The target is a JAB domain-containing protein from Solimonas.

Target sequence: MVTETALILPRRLALRILAAAQNAAPGRTAGVVGSDSDGPVAFMQLRNGAQQTETQLVHSSGDIQAARFALDGRGLGLWAYVVSHPAGPAEPKAEDFRLSPYPDAVHLVISLSTKGVLEMRAWQRIGAEPRERVLKIRD

Starting binder sequence: MLEFGKHYRILKIESEDGITTVTFQLLETKEIYEAEFEKDKDGEYIETAPFFKGGHWFFLAKESKKNVIEIIKKKQ

Computed backbone of the complex, before any changes:
């Protein structure tokens, strides 16, 4: 059984995340979504310092630390880690979770592989394998 | 009548209650999607939601969104 509770992402936040992914293409992008008691409220893009490899997205410890400080300074929890696949599907690669700075978090995965559109899906590790979460974009 | 963008063809444009809905087909996959647009306070069209198909959320790529908005303006 996959998780039953839908993830609710505000439309403005979803659009900001998708724009960041498109602006970084053909490079990968990543970021974090921070939440308060009412749900996700902020997106912070991590700088893309990683060189393209077939499977890797690598962040500097400084960029990861800066994101943590920003969330903490705003009283926000981590709601999701965002990662893009410019040429692949909106599914995590094995490397995405293995190399994730937040392996237990929700992963919002963005695909740009279909020209003209971007796709977003949500995943979270349940046991050994990631499982898709139901994602809803609210008005 | 069909209008073409770089990556899509437009099948239909409908406006109702301040929402403009564009039905389009992606040239690569032949899949058909709907996108919604509204005017903001300055009269400029904005895409108001990623669209939903097959359990997945989609968003028009920046170039396609710009081109679709220009087509909407020409049809007004």
């Amino acid at each position: 059984m996959v998780t039953e509770t839908a993830l609710i992402l505000p439309r403005r936040l979803a659009l900001r995340i998708l724009a960041a992914a498109q602006n970084a293409a053909p490079g990968r992008t990543a970021g974090v979504v921070g939440s308060d008691s009412d749900g996700p409220v902020a997106f912070m893009q991590l700088r893309n310092g990683a060189q393209q490899t077939e499977t890797q997205l690598v962040h500097s410890s400084g960029d990861i630390q800066a994101a943590r400080f920003a969330l903490d300074g705003r009283g926000l929890g981590l709601w999701a880690y965002v990662v893009s696949h410019p040429a692949g599907p909106a599914e995590p690669k094995a490397e995405d979770f293995r190399l994730s700075p937040y392996p237990d978090a929700v992963h919002l995965v963005i695909s740009l592989s279909t020209k003209g559109v971007l796709e977003m899906r949500a995943w979270q590790r349940i046991g050994a394998e990631p499982r898709e979460r139901v994602l809803k974009i609210r008005d | 009548m069909l209008e073409f963008g770089k990556h899509y063809r437009i099948l239909k444009i409908e406006s109702e209650d301040g929402i403009t809905t564009v039905t389009f087909q992606l040239l690569e996959t032949k899949e058909i999607y709907e996108a919604e647009f509204e005017k903001d306070k300055d009269g400029e069209y904005i895409e108001t939601a990623p669209f939903f198909k097959g359990g997945h959320w989609f968003f028009l790529a920046k170039e396609s969104k710009k081109n679709v908005i220009e087509i909407i303006k020409k049809k007004q």

Every structure and every change in binding described here was predicted by computation, not measured.

The first variant set His56Glu against the starting minibinder, the initial reference, and was a predicted regression. His56, on a binder strand, had hydrogen-bonded to the target's Glu119 and packed against it and neighbouring Arg121. With glutamate, the binder could not be placed reliably, perhaps because one negative charge faced another. The edit was dropped.

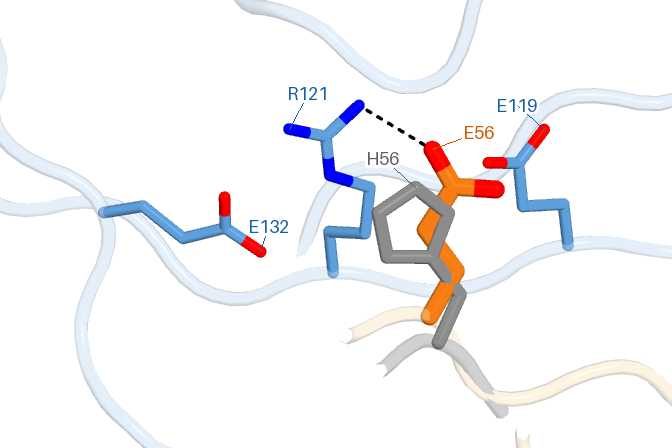
His56Glu near the target's Glu119, Arg121 and Glu132, with the old side chain gray, the new one orange and target residues blue. Here and below, any dashes link polar atoms that lie close in one sampled model; only those that persist from model to model count as bonds in the text.

The variant combining Ala49Tyr and His56Lys showed essentially unchanged predicted binding. In a binder loop, Ala49 had grazed the target's Arg11, and tyrosine only brushed Arg11 and Ile137. Lys56 formed a salt bridge with the target's Glu119, but lost the packing on Arg121 and sat near its positive charge. The effects of the two edits could not be separated, and neither was kept.

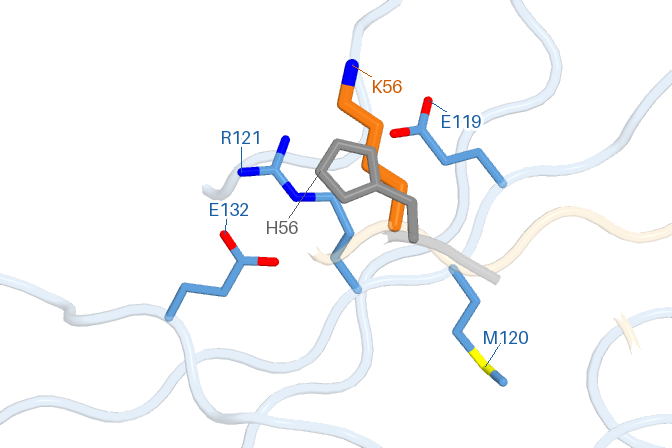
His56Lys beside the target's Glu119, Met120, Arg121 and Glu132.

Modelling Phe59Ala suggested far better binding. Phe59, further along the same binder strand, had packed against the target's helical Leu15 and Leu18. Alanine gave up that packing but preserved the backbone hydrogen bond to the target's Leu118. The ring may have been too bulky, preventing the two strands from settling together. This variant became the reference.

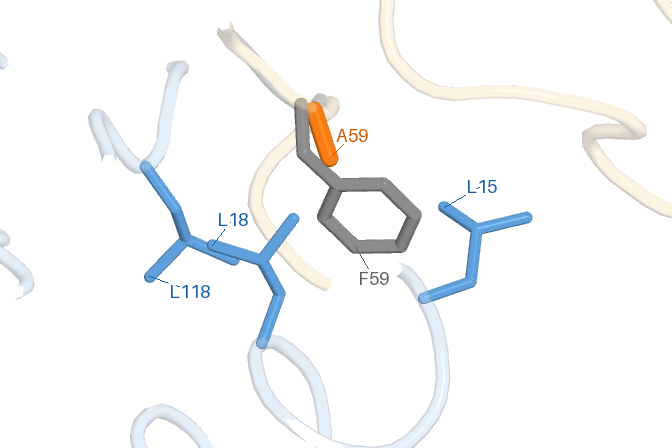
Phe59Ala with the target's Leu15, Leu18 and Leu118.

When the binder took on His56Arg, the result was a predicted improvement. Arginine replaced histidine's hydrogen bond to the target's Glu119 with a salt bridge and still packed on Glu119 and Arg121, despite the latter's like charge. The binder's Glu28 also gained packing on the target's Thr114. Arginine may have suited the site by supplying positive charge while retaining the packing that lysine had lost. The edit was carried forward.

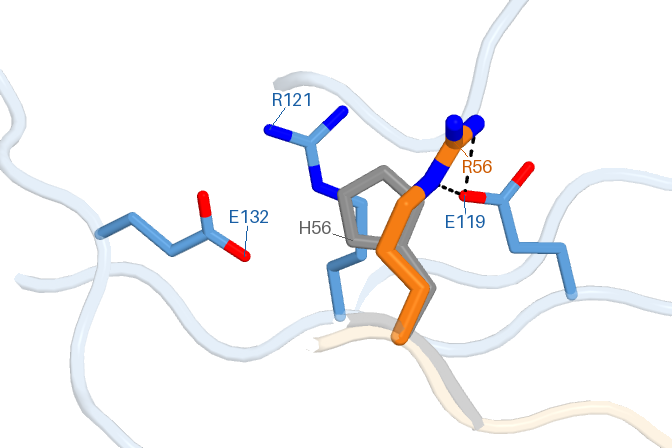
His56Arg facing the target's Glu119, Arg121 and Glu132.

Glu47Ile, compared with this new reference, was a large predicted regression. Glu47, on a binder strand, had made only glancing contact with the target's Leu15, and isoleucine left the complex without a dependable model. So faint a contact did not explain the loss.

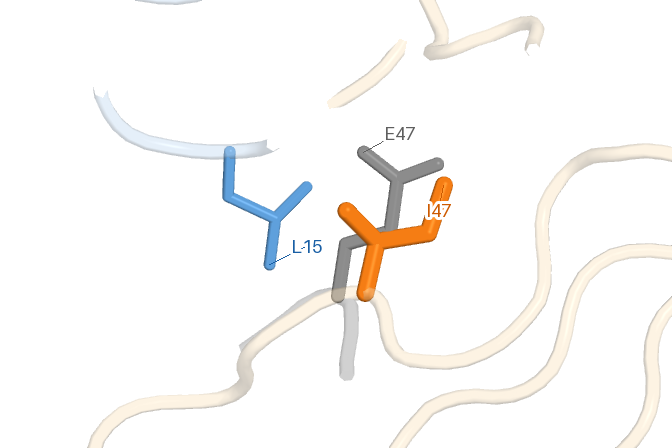
Glu47Ile near the target's Leu15.

The Phe58Leu variant showed sharply reduced predicted binding. From the binder's pairing strand, Phe58 had lain against the target's Val117 and Glu119. Leucine reached only Val117, and the binder's Glu28 lost its packing on Thr114. The broad ring probably covered this stretch of target strand in a way that a smaller, branched side chain could not.

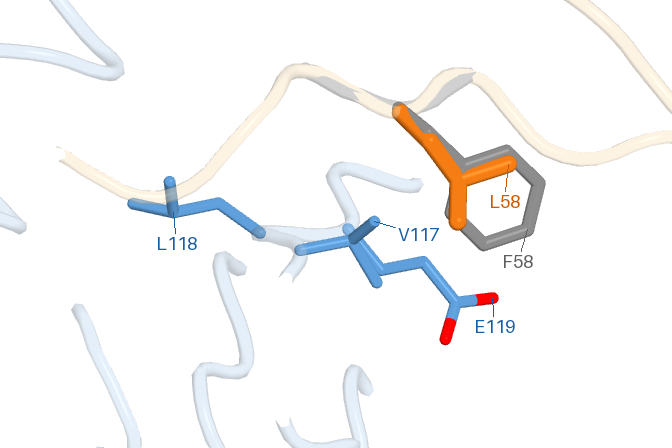
Phe58Leu with the target's Val117, Leu118 and Glu119.

Evaluating Phe51Leu pointed to much poorer predicted binding. Phe51, on another binder strand, had also packed on the target's Val117, and with leucine no trustworthy binding arrangement emerged. Hydrophobic character alone seemed insufficient here, and the ring's size or shape probably mattered.

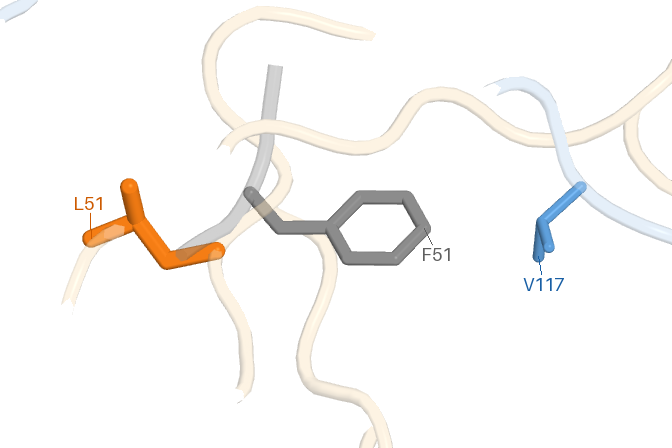
Phe51Leu next to the target's Val117.

With Leu26Phe, the binder was expected to lose a great deal of binding. Both side chains packed on the target's Val117 from a binder strand. With phenylalanine, however, the binder's Glu28 no longer packed on the target's Thr114, and its Lys62 lost a hydrogen bond to Asn23. The larger ring may have nudged the surrounding interface out of place.

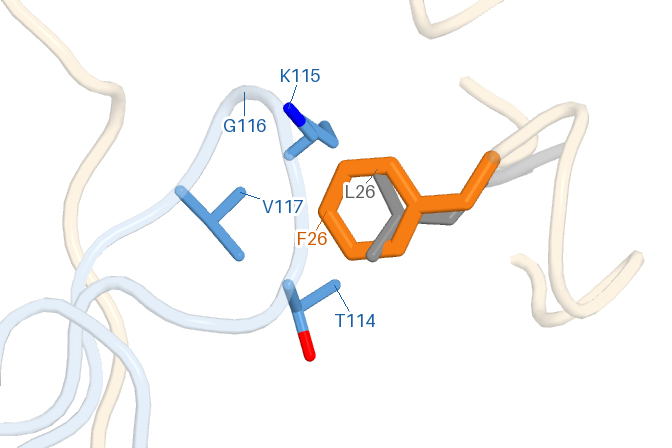
Leu26Phe beside the target's Thr114, Lys115, Gly116 and Val117.

Arg56Tyr marked a steep predicted fall from the reference. It removed the charge behind the salt bridge to the target's Glu119, and the binder's position became uncertain. Since neutral histidine had been tolerated, tyrosine's bulkier ring may have contributed as well.

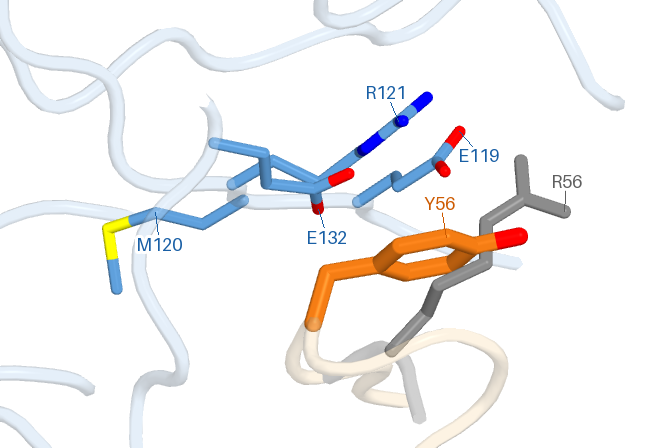
Arg56Tyr with the target's Glu119, Met120, Arg121 and Glu132.

The Ala49Leu variant displayed greatly weakened binding in the model. By now Ala49 packed on the target's Arg11, and leucine did too, but the binder's Phe58 and Ala61 both lost their packing on Val117. Extra bulk in this loop may have shifted the binder, although tyrosine had caused no net loss alongside His56Lys in the starting design.

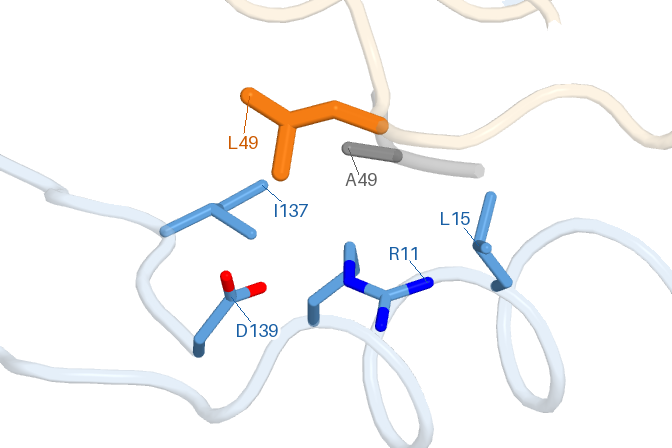
Ala49Leu near the target's Arg11, Leu15, Ile137 and Asp139.

Modelling Leu26Lys indicated far poorer binding. The edit put a charged side chain where leucine had packed on the target's Val117, and no credible complex was obtained. Together with the phenylalanine result, this suggested that the position needed a nonpolar residue of moderate size.

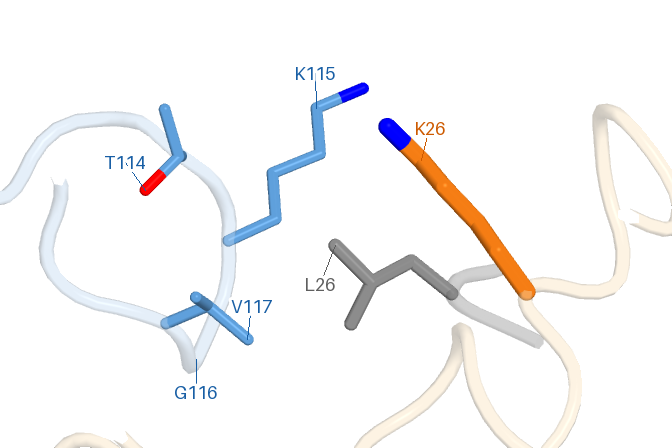
Leu26Lys beside the target's Thr114, Lys115, Gly116 and Val117.

Giving the binder Ser64Arg brought a large predicted loss. Ser64, in the binder's helix, had rested against Gly116 in a target loop. With arginine, the placement of the binder was unreliable. Glycine lets a partner approach closely, so there was probably little room for a long side chain.

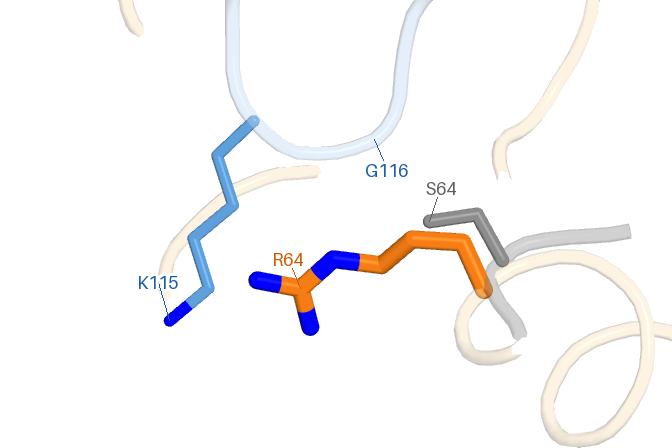
Ser64Arg near the target's Lys115 and Gly116.

Ala61Leu, set against the reference, was another large predicted regression. Ala61, in a binder loop, had packed on the target's Gly116 and Val117 and formed a backbone hydrogen bond with Gly116. Leucine kept these and also reached Gln22, Leu112 and Leu118, while the binder's Ser64 gained a hydrogen bond to the Gly116 backbone. The added contacts did not account for the outcome, unless they reflected crowding.

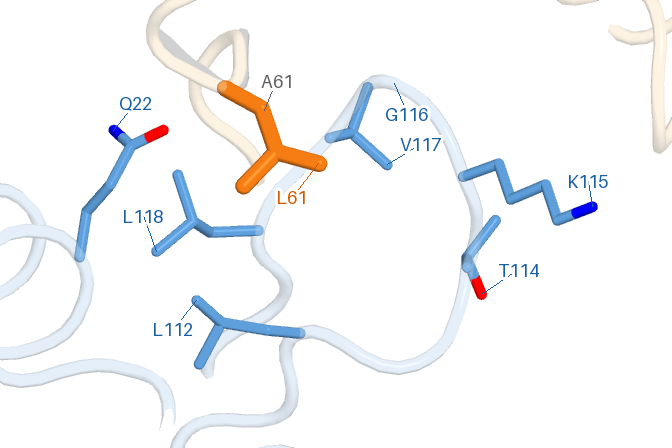
Ala61Leu among the target's Gln22, Leu112, Thr114, Lys115, Gly116, Val117 and Leu118.

The Phe52Glu variant showed improved predicted binding. Neither residue at this binder strand position made steady contact with the target, and the binder's Lys62 lost its hydrogen bond to Asn23, so the contacts offered no explanation. A longer-range attraction to the target's Lys136 was one possibility. This variant became the reference.

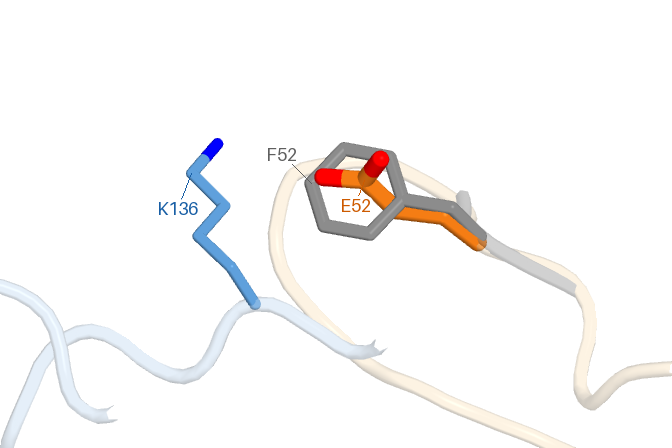
Phe52Glu and the target's Lys136.

Assessing Pro50Met suggested much weaker predicted binding. Pro50, in a binder loop, had packed on the target's Arg11, Leu15, Leu18 and Ile137. Methionine traded Arg11 for Ala14, and the binder's Ala49 also lost its packing on Arg11. New hydrogen bonds from the binder's Thr48 to Arg11 and from Ser64 to Gly116 did not compensate. Proline's rigid ring may have held the loop in a shape that fitted the target's helix.

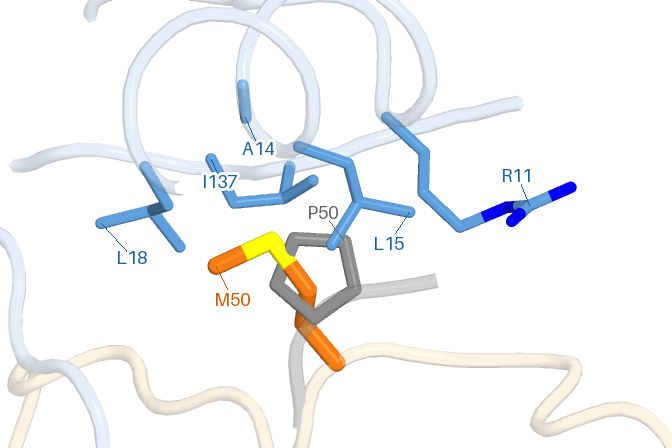
Pro50Met with the target's Arg11, Ala14, Leu15, Leu18 and Ile137.

When the binder took on Thr48Ser and Trp57Leu together, predicted binding improved. In the loop, Thr48 had only skimmed the target's Arg11 and Leu15, whereas Ser48 hydrogen-bonded to Arg11 through its backbone. On the pairing strand, Leu57 lost tryptophan's hydrogen bond to the Leu135 backbone. It kept the backbone bond to the target's Met120 and the packing on Leu135, Lys136 and Ile137, and added packing on Met120.

The binder's Glu52 now packed on Lys136 and Ile137 and hydrogen-bonded to the Ile137 backbone, while Pro50 lost contact with Leu18. Smaller side chains may have allowed a closer fit, but neither edit could be credited alone. Both entered the reference.

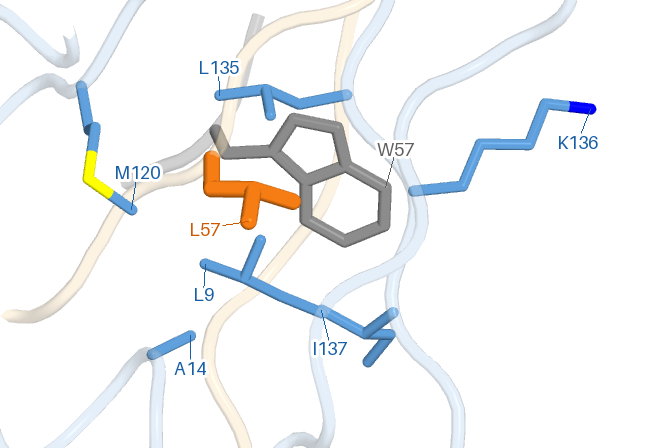
Trp57Leu among the target's Leu9, Ala14, Met120, Leu135, Lys136 and Ile137.

His7Asp was predicted to be about level with that reference. Histidine and aspartate both packed from a binder loop onto the target's Lys115 and Gly116, and no salt bridge to the lysine appeared. The binder's Lys62 lost its packing on Gln22. The position seemed tolerant, but the edit was not kept.

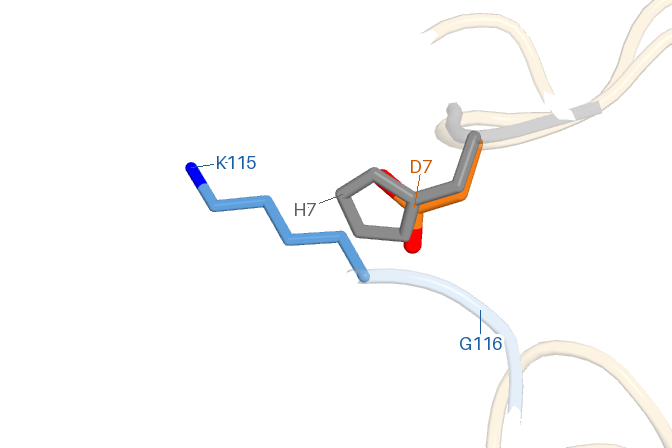
His7Asp beside the target's Lys115 and Gly116.

The Lys74Arg variant showed little change in predicted binding. Neither side chain, near the end of the binder's helix, engaged the target steadily, although the binder's Ala59 lost a contact it had acquired with Leu18. A neutral result was consistent with a conservative swap away from the interface, and the reference stood.

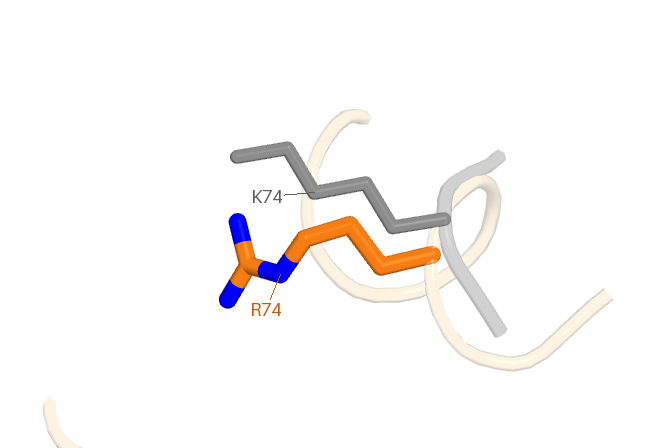
Lys74Arg, with no target residue close enough to be drawn.

The best design carried Thr48Ser, Phe52Glu, His56Arg, Trp57Leu and Phe59Ala. Its interface was modelled with confidence, and it was predicted to bind far better than the starting binder.

Final binder sequence: MLEFGKHYRILKIESEDGITTVTFQLLETKEIYEAEFEKDKDGEYIESAPFEKGGRLFALAKESKKNVIEIIKKKQ

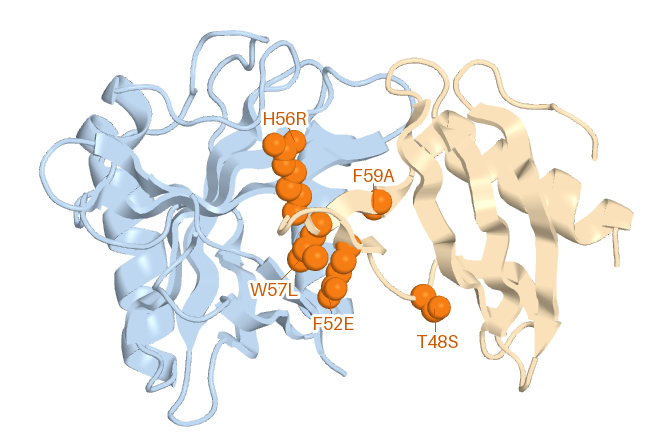
The final complex, with the target pale blue, the binder pale orange and the side chains that differ from the start as orange spheres.

For this target, the predictions favored a binder that paired backbone to backbone with Gly116, Leu118, Met120 and Leu135, through binder positions 61, 59, 57 and 55 respectively. The target's Val117 was best served by a closely fitted hydrophobic cluster, with leucine at binder position 26 and aromatic rings at 51 and 58. Its Glu119 was best met by arginine at 56. Small side chains suited position 59, facing the target's helix, and positions 61 and 64, beside Gly116. Proline at 50 fitted against the target's Arg11, Leu15 and Ile137, and glutamate was preferred to phenylalanine at 52. Serine at 48 and leucine at 57 were supported only as a pair.

The predictions argued against glutamate or tyrosine opposite the target's Glu119, against charge or resized side chains in the cluster around Val117, and against isoleucine at binder position 47, leucine at 49 or methionine at 50. They also argued against adding bulk simply to touch more of the target, since trimming Phe59 to alanine gave the one large predicted gain, whereas enlarging Ala61 or Ser64 was costly.